User: How can a nanobody grip a site where greasy side chains and a strand's backbone lie between charges of opposite sign? The target is topoisomerase II from Alteromonadaceae, possibly just one domain of it.

Target: MLTYYFSVSLTYEECRVLYLPKNNAVVVIEERGKRIQIPAKNLRPFVSQTGLRGRFRLQVSEDKKLLSLDRVS

Starting nanobody: QVQLVESGGGLVQAGGSLRLSCAVSGRSLDNARVGWFRQAPGKEREFVATILWSVGSTLYADSVKGRFTISRDTAKNMVFLQMNSLKIEDTALYYCAVNGELTLNGKDNPKNYNYWGQGTQVTVSS

Modelled complex:
């Protein structure tokens, strides 16, 4: 199991990119600089009227399957 | 093949204005951020401004906020940097850059931009 942390701060308006028809996945830069592709659907539950904001914990299997995504602050 | 072509640089007196242009060809910008960065001799490349193409939202470095404006022309695939109230400290080689992946964070980090122009020189004199 691999664990990554990343932070995101998008306005509500910017969150539209998570719902574009072509965009099944997005990229985040985790705290050590690694680029990680995440399905957009896994971030959508965290969108609110203030946008998408927080520090997140991402856990993936050794074969790169997403196991969990949680807001930790 | 992606190409970024900057133009509009030059010599200007302090207090003056310049408008930089960046023409982007070879890809759609629908999922892109387009940013301006600058580098003075002996210094690290510095973030100036960035725009999220699909939405038009912007972010500015504190050193240029209120003086510089980034904008886009979606019909022409062009990005602009209007630079007002120029200072000697603004002297640098200015680069246009594109983050062509849908990257959500690190908006001001040049390492997250994967296409770069050759730069256009801006020189501010007293």
């Amino acid at each position: 199991m691999l664990t990554y942390y990343f932070s995101v701060s998008l306005t509500y308006e910017e969150c539209r990119v998570l719902y574009l028809p072509k965009n099944n996945a997005v990229v985040v830069i985790e705290e050590r600089g690694k680029r990680i592709q995440i399905p957009a659907k896994n971030l959508r539950p965290f969108v609110s009227q203030t946008g998408l904001r927080g520090r997140f914990r991402l856990q993936v299997s050794e074969d790169k399957k997403l196991l969990s995504l949680d807001r930790v602050s | 093949q992606v190409q970024l072509v900057e133009s509009g640089g030059g010599l200007v007196q302090a207090g003056g204005s310049l408008r930089l242009s960046c023409a982007v060809s070879g890809r759609s910008l629908d999922n892109a951020r387009v940013g301006w960065f600058r580098q003075a001799p002996g210094k690290e490349r510095e973030f100036v401004a960035t725009i999220l193409w699909s939405v038009g939202s912007t972010l500015y470095a504190d050193s240029v906020k209120g003086r510089f404006t980034i904008s886009r022309d979606t019909a022409k695939n062009m990005v602009f940097l209007q630079m007002n109230s120029l200072k000697i400290e603004d002297t640098a080689l200015y680069y246009c850059a594109v983050n062509g992946e849908l990257t959500l964070n690190g908006k001001d980090n040049p390492k997250n931009y994967n296409y770069w122009g050759q730069g256009t020189q801006v020189t501010v004199s007293s």

Reply: It has to cover nonpolar surface while giving polar groups partners. In the starting model, CDR3 residues Leu102 and Leu104 pair their backbones with target Val27. Binder Arg33 and Lys107 form salt bridges with target Glu14 on a helix, and binder Glu101 forms one with target Arg35 on a strand. All structures and binding outcomes here are computed predictions, not measurements. Numbering is sequential along each chain, and each trial makes swaps in the parent, the best binder so far.

User: What comes of Asp30 to Met, Arg33 to Val, Leu52 to His and Leu104 to Lys?

Reply: Computed binding goes down sharply, and no reliable pose emerges. Leu104 sits against target Leu10, Val26 and Val28, probably a poor home for a charge, and Val33 cannot keep arginine's salt bridge. No single swap can be blamed.

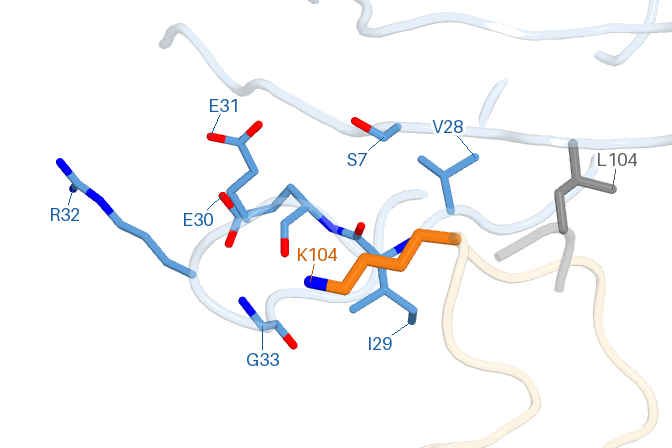
Leu104 to Lys overlaid on the parent's pose near target Val28 and Ile29, with the old side chain gray, the new orange and target residues blue. The close-ups each come from a single predicted structure, whose polar contacts are dashed; only those that persist from model to model count as bonds in the text.

User: And Leu52 to Tyr, Thr103 to Glu, Asn105 to Val and Lys107 to Asn?

Reply: They come out far behind in the prediction, with no dependable placement. Valine lacks the amide that lets Asn105 hydrogen-bond to the backbone of target Ser7 and Ile29, and Asn107 offers target Glu14 no charge. Either loss could matter.

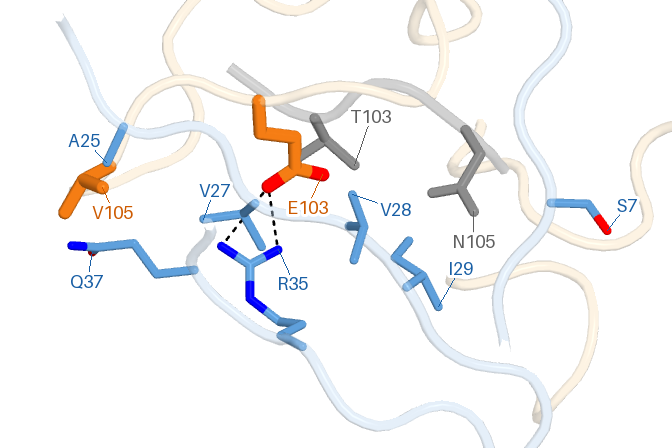
Thr103 to Glu and Asn105 to Val near target Ser7, Ile29 and Arg35.

User: What about Arg33 to Lys, Thr103 to Met, Leu104 to Val and Asn112 to Ile?

Reply: The set is predicted to be very harmful. Lys33 loses the bridge to target Glu14, the shorter Val104 no longer reaches target Val28, and Met103 and Ile112 give up hydrogen bonds to target Arg35.

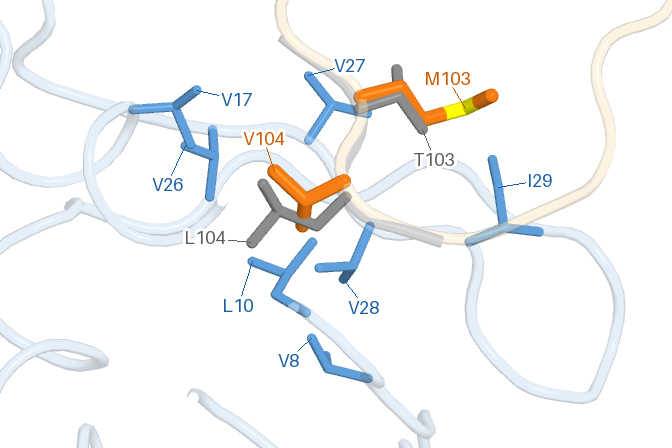
Leu104 to Val and Thr103 to Met near target Leu10, Val27 and Val28.

User: How do Asn105 to Asp and Asn112 to Pro fare?

Reply: Computed binding drops steeply, leaving the pose uncertain. Both asparagines lie against target Ile29. Aspartate's side chain cannot donate a hydrogen bond to the target backbone, and proline may distort CDR3.

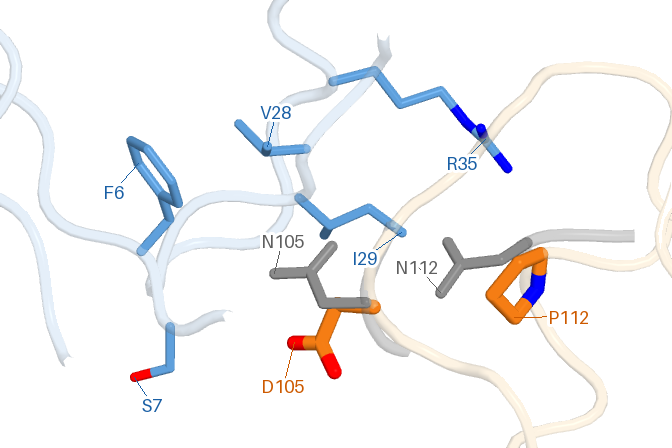
Asn105 to Asp and Asn112 to Pro near target Ser7, Ile29 and Arg35.

User: What follows from Ser57 to Asn and Leu102 to Tyr?

Reply: This trial comes out behind in the prediction. In CDR2, Asn57 loses serine's hydrogen bond to target Glu14. Tyr102 keeps the backbone pairing but leaves target Val17, so its ring may fit less well than leucine.

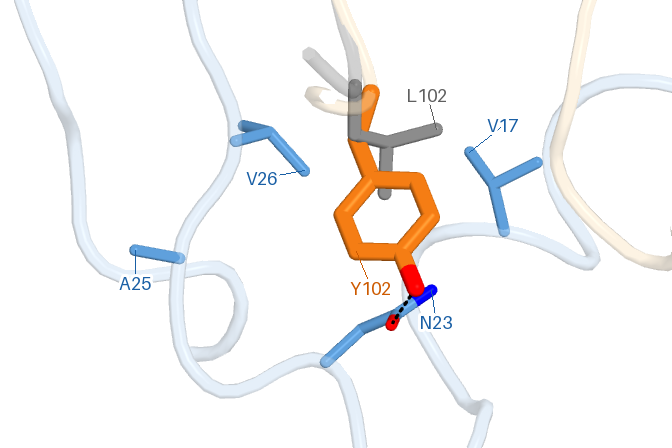
Leu102 to Tyr near target Val17, Asn23 and Val26.

User: And Leu102 to Tyr with Thr103 to Ile, Asn105 to Asp and Asn112 to Tyr?

Reply: Computed binding goes down. The loop sits differently, with Tyr102 on target Ile29 and Ile103 on target Val17. Position 102 loses its backbone pairing, and the hydrogen bonds from the other swapped positions disappear.

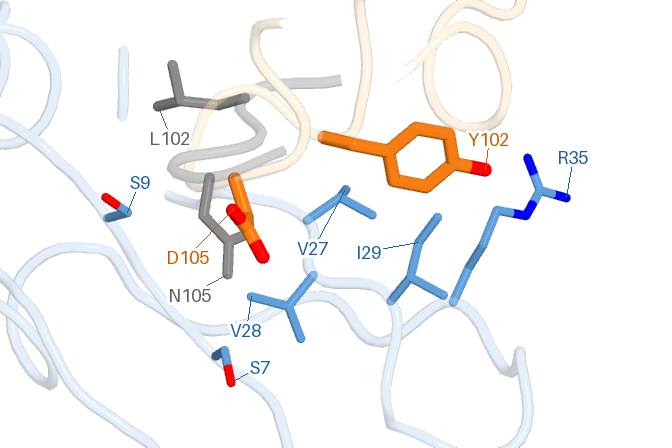
Leu102 to Tyr and Asn105 to Asp near target Ser7 and Ile29, with the parent overlaid on the new pose.

User: What do Leu104 to Phe and Asn105 to Gly do?

Reply: Together they are predicted to be harmful. Phe104 leaves target Val28 but reaches target Val17, Leu18 and Leu43, while Gly105 loses asparagine's hydrogen bonds. That loss may outweigh the wider packing, though phenylalanine is not tested alone.

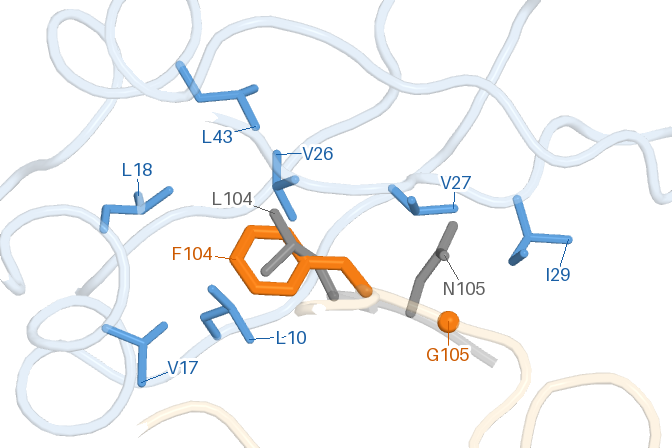
Leu104 to Phe and Asn105 to Gly near target Leu18, Ile29 and Leu43.

User: What about Asn99 to Asp and Asp108 to Tyr?

Reply: Computed binding goes up, and this becomes the parent. Neither CDR3 position holds a steady contact before or after. Binder Asn105 gains packing on target Val28 while binder Asn31 and Leu102 lose contacts, so the interface does not clearly explain the gain.

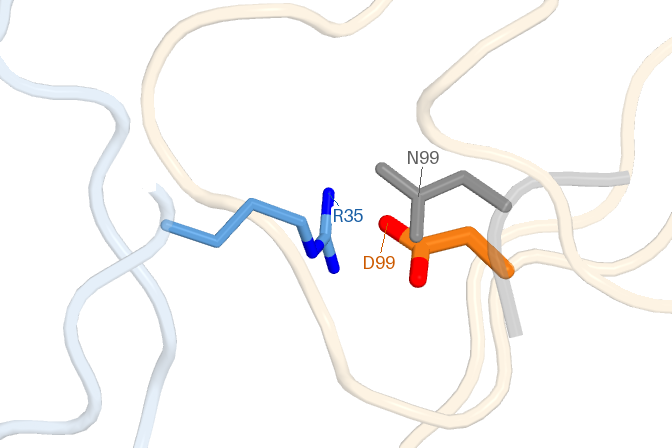
Asn99 to Asp, shown with target Arg35.

User: How about Asp30 to Ser, Leu52 to Ile, Glu101 to Asp and Asn105 to Ala?

Reply: The prediction puts them far behind, without a trustworthy pose. Alanine removes the amide that holds the target backbone, and the shorter Asp101 may reach target Arg35 less easily.

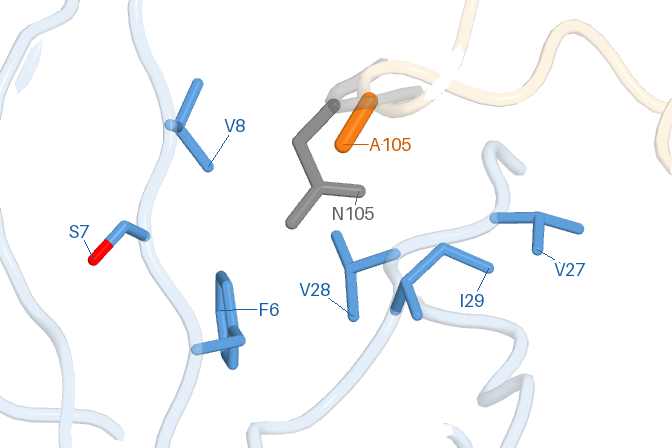
Asn105 to Ala near target Ser7, Val8 and Ile29.

User: And Val55 to Thr with Leu102 to Ile?

Reply: Computed binding falls. Ile102 keeps leucine's contacts, but the more polar Thr55 loses target Glu13, and binder Leu52 comes off target Glu14. The cost may lie in a looser fit of CDR2 against the helix.

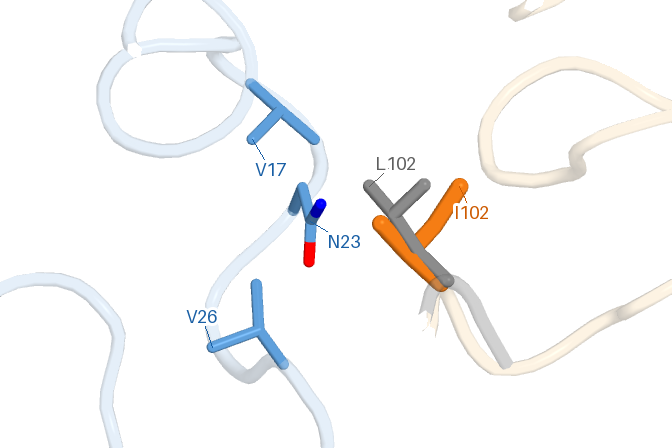
Leu102 to Ile near target Val17, Asn23 and Val26.

User: What happens with Ser57 to Asp and Leu102 to Lys?

Reply: They are predicted to be strongly harmful. Lys102 adds a hydrogen bond to the backbone of target Ala25, yet CDR2 loses packing on target Glu13 and Glu14. Those glutamates plausibly repel Asp57, and lysine may be ill suited beside target Val17.

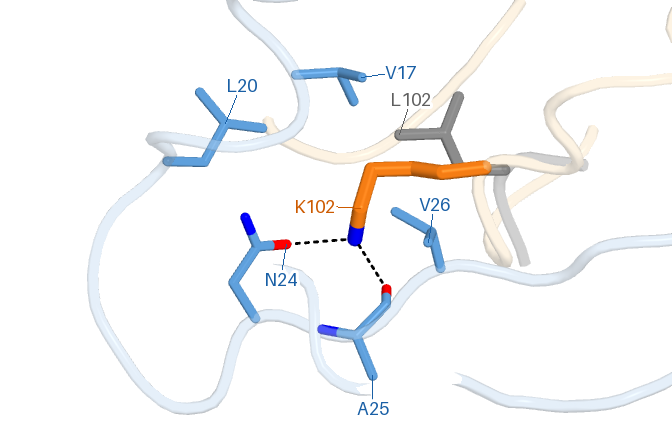
Leu102 to Lys near target Val17, Ala25 and Val26.

User: What about Glu101 to Ala, Lys107 to Arg, Pro110 to Ala and Asn112 to Gln?

Reply: The variant trails the parent in the prediction. Arg107 and Gln112 preserve the old contacts, and position 110 still has no steady partner. Target Arg35, however, loses both its bridge to binder Glu101 and its hydrogen bond to binder Thr103, a likely cost.

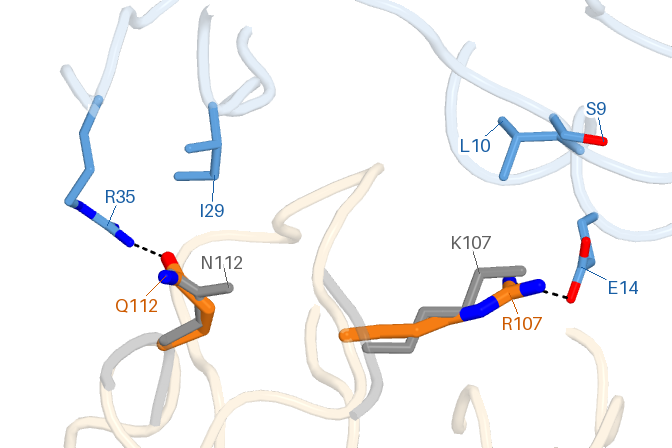
Lys107 to Arg and Asn112 to Gln near target Glu14, Ile29 and Arg35.

User: And Lys107 to Arg with Asn114 to Asp?

Reply: This pair comes out ahead in the prediction and is carried forward. Arg107 keeps the bridge to target Glu14. Position 114, previously without a steady contact, now bridges to target Arg35, while binder Glu101 switches to target Gln37. The added acid may be what helps, but it is not isolated.

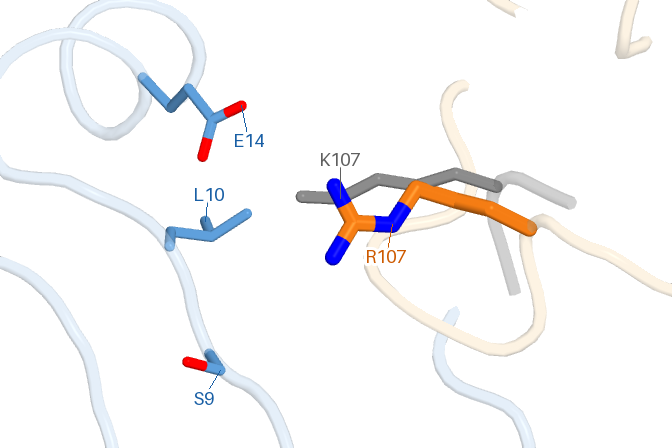
Lys107 to Arg near target Ser9, Leu10 and Glu14.

User: How do Asp30 to Ser, Asn31 to Ile, Leu52 to Phe and Leu104 to Gly fare?

Reply: Computed binding goes far down, and the model settles on no clear pose. Glycine removes the side chain lying among target Leu10, Val26 and Val28, and may also loosen the paired backbone. The other swaps could contribute.

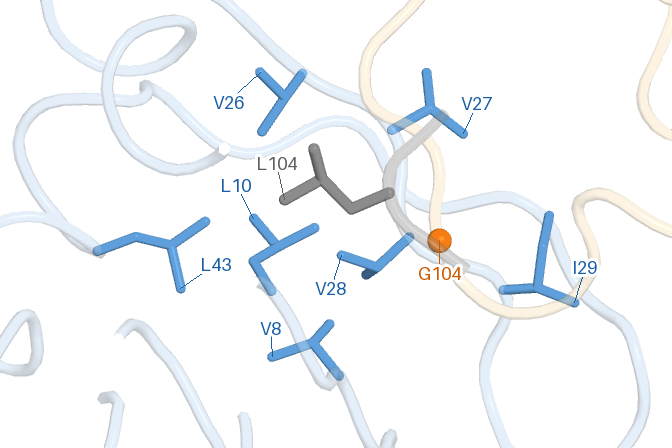
Leu104 to Gly overlaid on the parent's pose near target Leu10, Val26 and Val28.

User: What of Leu102 to Arg, Thr103 to Ile, Leu104 to Ile and Asn105 to Gly?

Reply: They land far behind in the prediction. Both isoleucines extend their packing, but Arg102 trades target Val17 for target Asn23, and Gly105 loses its hold. More nonpolar contact apparently cannot make up for those changes.

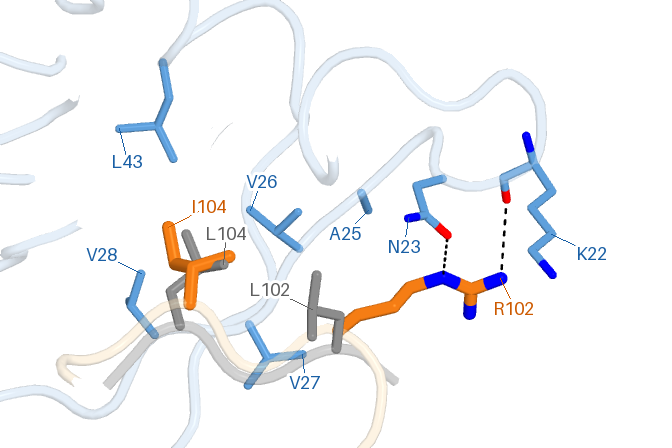
Leu104 to Ile and Leu102 to Arg near target Asn23, Val26 and Val28.

User: And Leu52 to Arg with Asn109 to Leu?

Reply: The predicted harm is large. Leu52 rests on target Glu14 and Val17, whereas Arg52 only grazes target Leu10 and Glu14, perhaps leaving its charge unpaired. Position 109 has no steady contact either way, and target Arg35 switches from binder Asp114 back to Glu101.

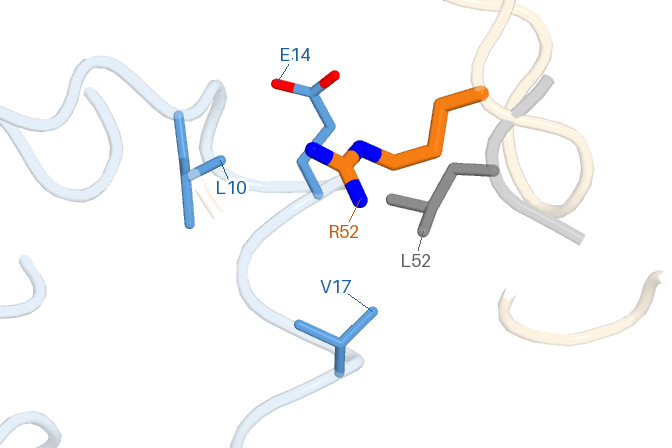
Leu52 to Arg near target Leu10, Glu14 and Val17.

User: What about Asn31 to Ile, Ala32 to Gly, Leu52 to Arg and Glu101 to Ala?

Reply: Computed binding goes up, and all four are kept. This time Arg52 forms a salt bridge with target Glu14. Ala101 loses the hydrogen bond to target Gln37 but stays against target Val27, and binder Asp99 now bridges to target Arg35. Ile31 leaves target Leu20, and position 32 still has no steady contact. The accompanying swaps may let arginine settle differently, so it cannot take the credit alone.

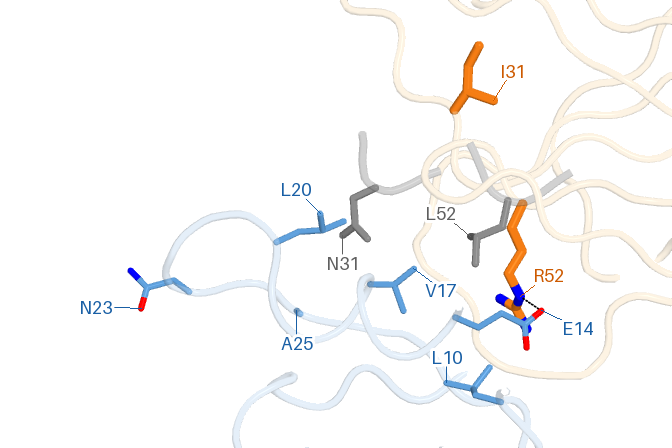
Leu52 to Arg and Asn31 to Ile near target Glu14, Val17 and Leu20.

User: Which design is best overall?

Reply: The one just described, which is far ahead of the start in predicted binding. It carries Asn31 to Ile, Ala32 to Gly, Leu52 to Arg, Asn99 to Asp, Glu101 to Ala, Lys107 to Arg, Asp108 to Tyr and Asn114 to Asp.

Final nanobody: QVQLVESGGGLVQAGGSLRLSCAVSGRSLDIGRVGWFRQAPGKEREFVATIRWSVGSTLYADSVKGRFTISRDTAKNMVFLQMNSLKIEDTALYYCAVDGALTLNGRYNPKNYDYWGQGTQVTVSS

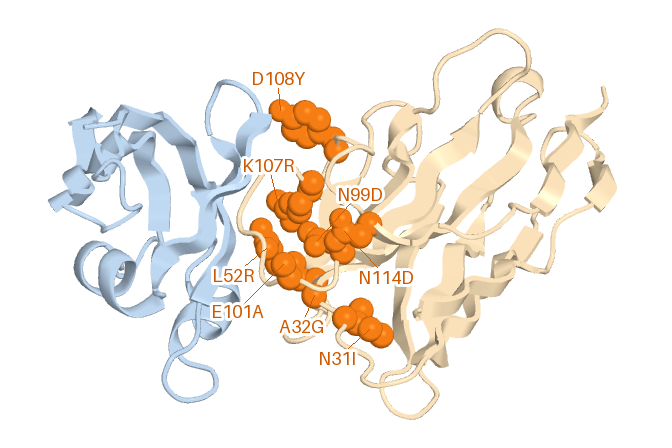
The final complex, with the target pale blue, the binder pale orange and side chains that differ from the start as orange spheres.

User: So what does this target want from a binder?

Reply: The predictions favor a CDR3 that pairs its backbone with target Val27, with Leu102 and Leu104 covering the nonpolar surface around target Val26. Binder Thr103 and Asn112 lie against target Ile29, and Asn105 supplies an amide for the target backbone.

Around that core they favor complementary charges: binder Arg52 and Arg107, with the hydroxyl of Ser57, for target Glu14, and an acid such as binder Asp99 for target Arg35. Arginine at 52 seems to suit only when it can form its bridge.

They disfavor charged side chains at binder 102 or 104, a smaller one at 104, loss of the amide at 105, and an acid facing the helix's glutamates. Because the swaps always come in groups, each of these preferences is an inference.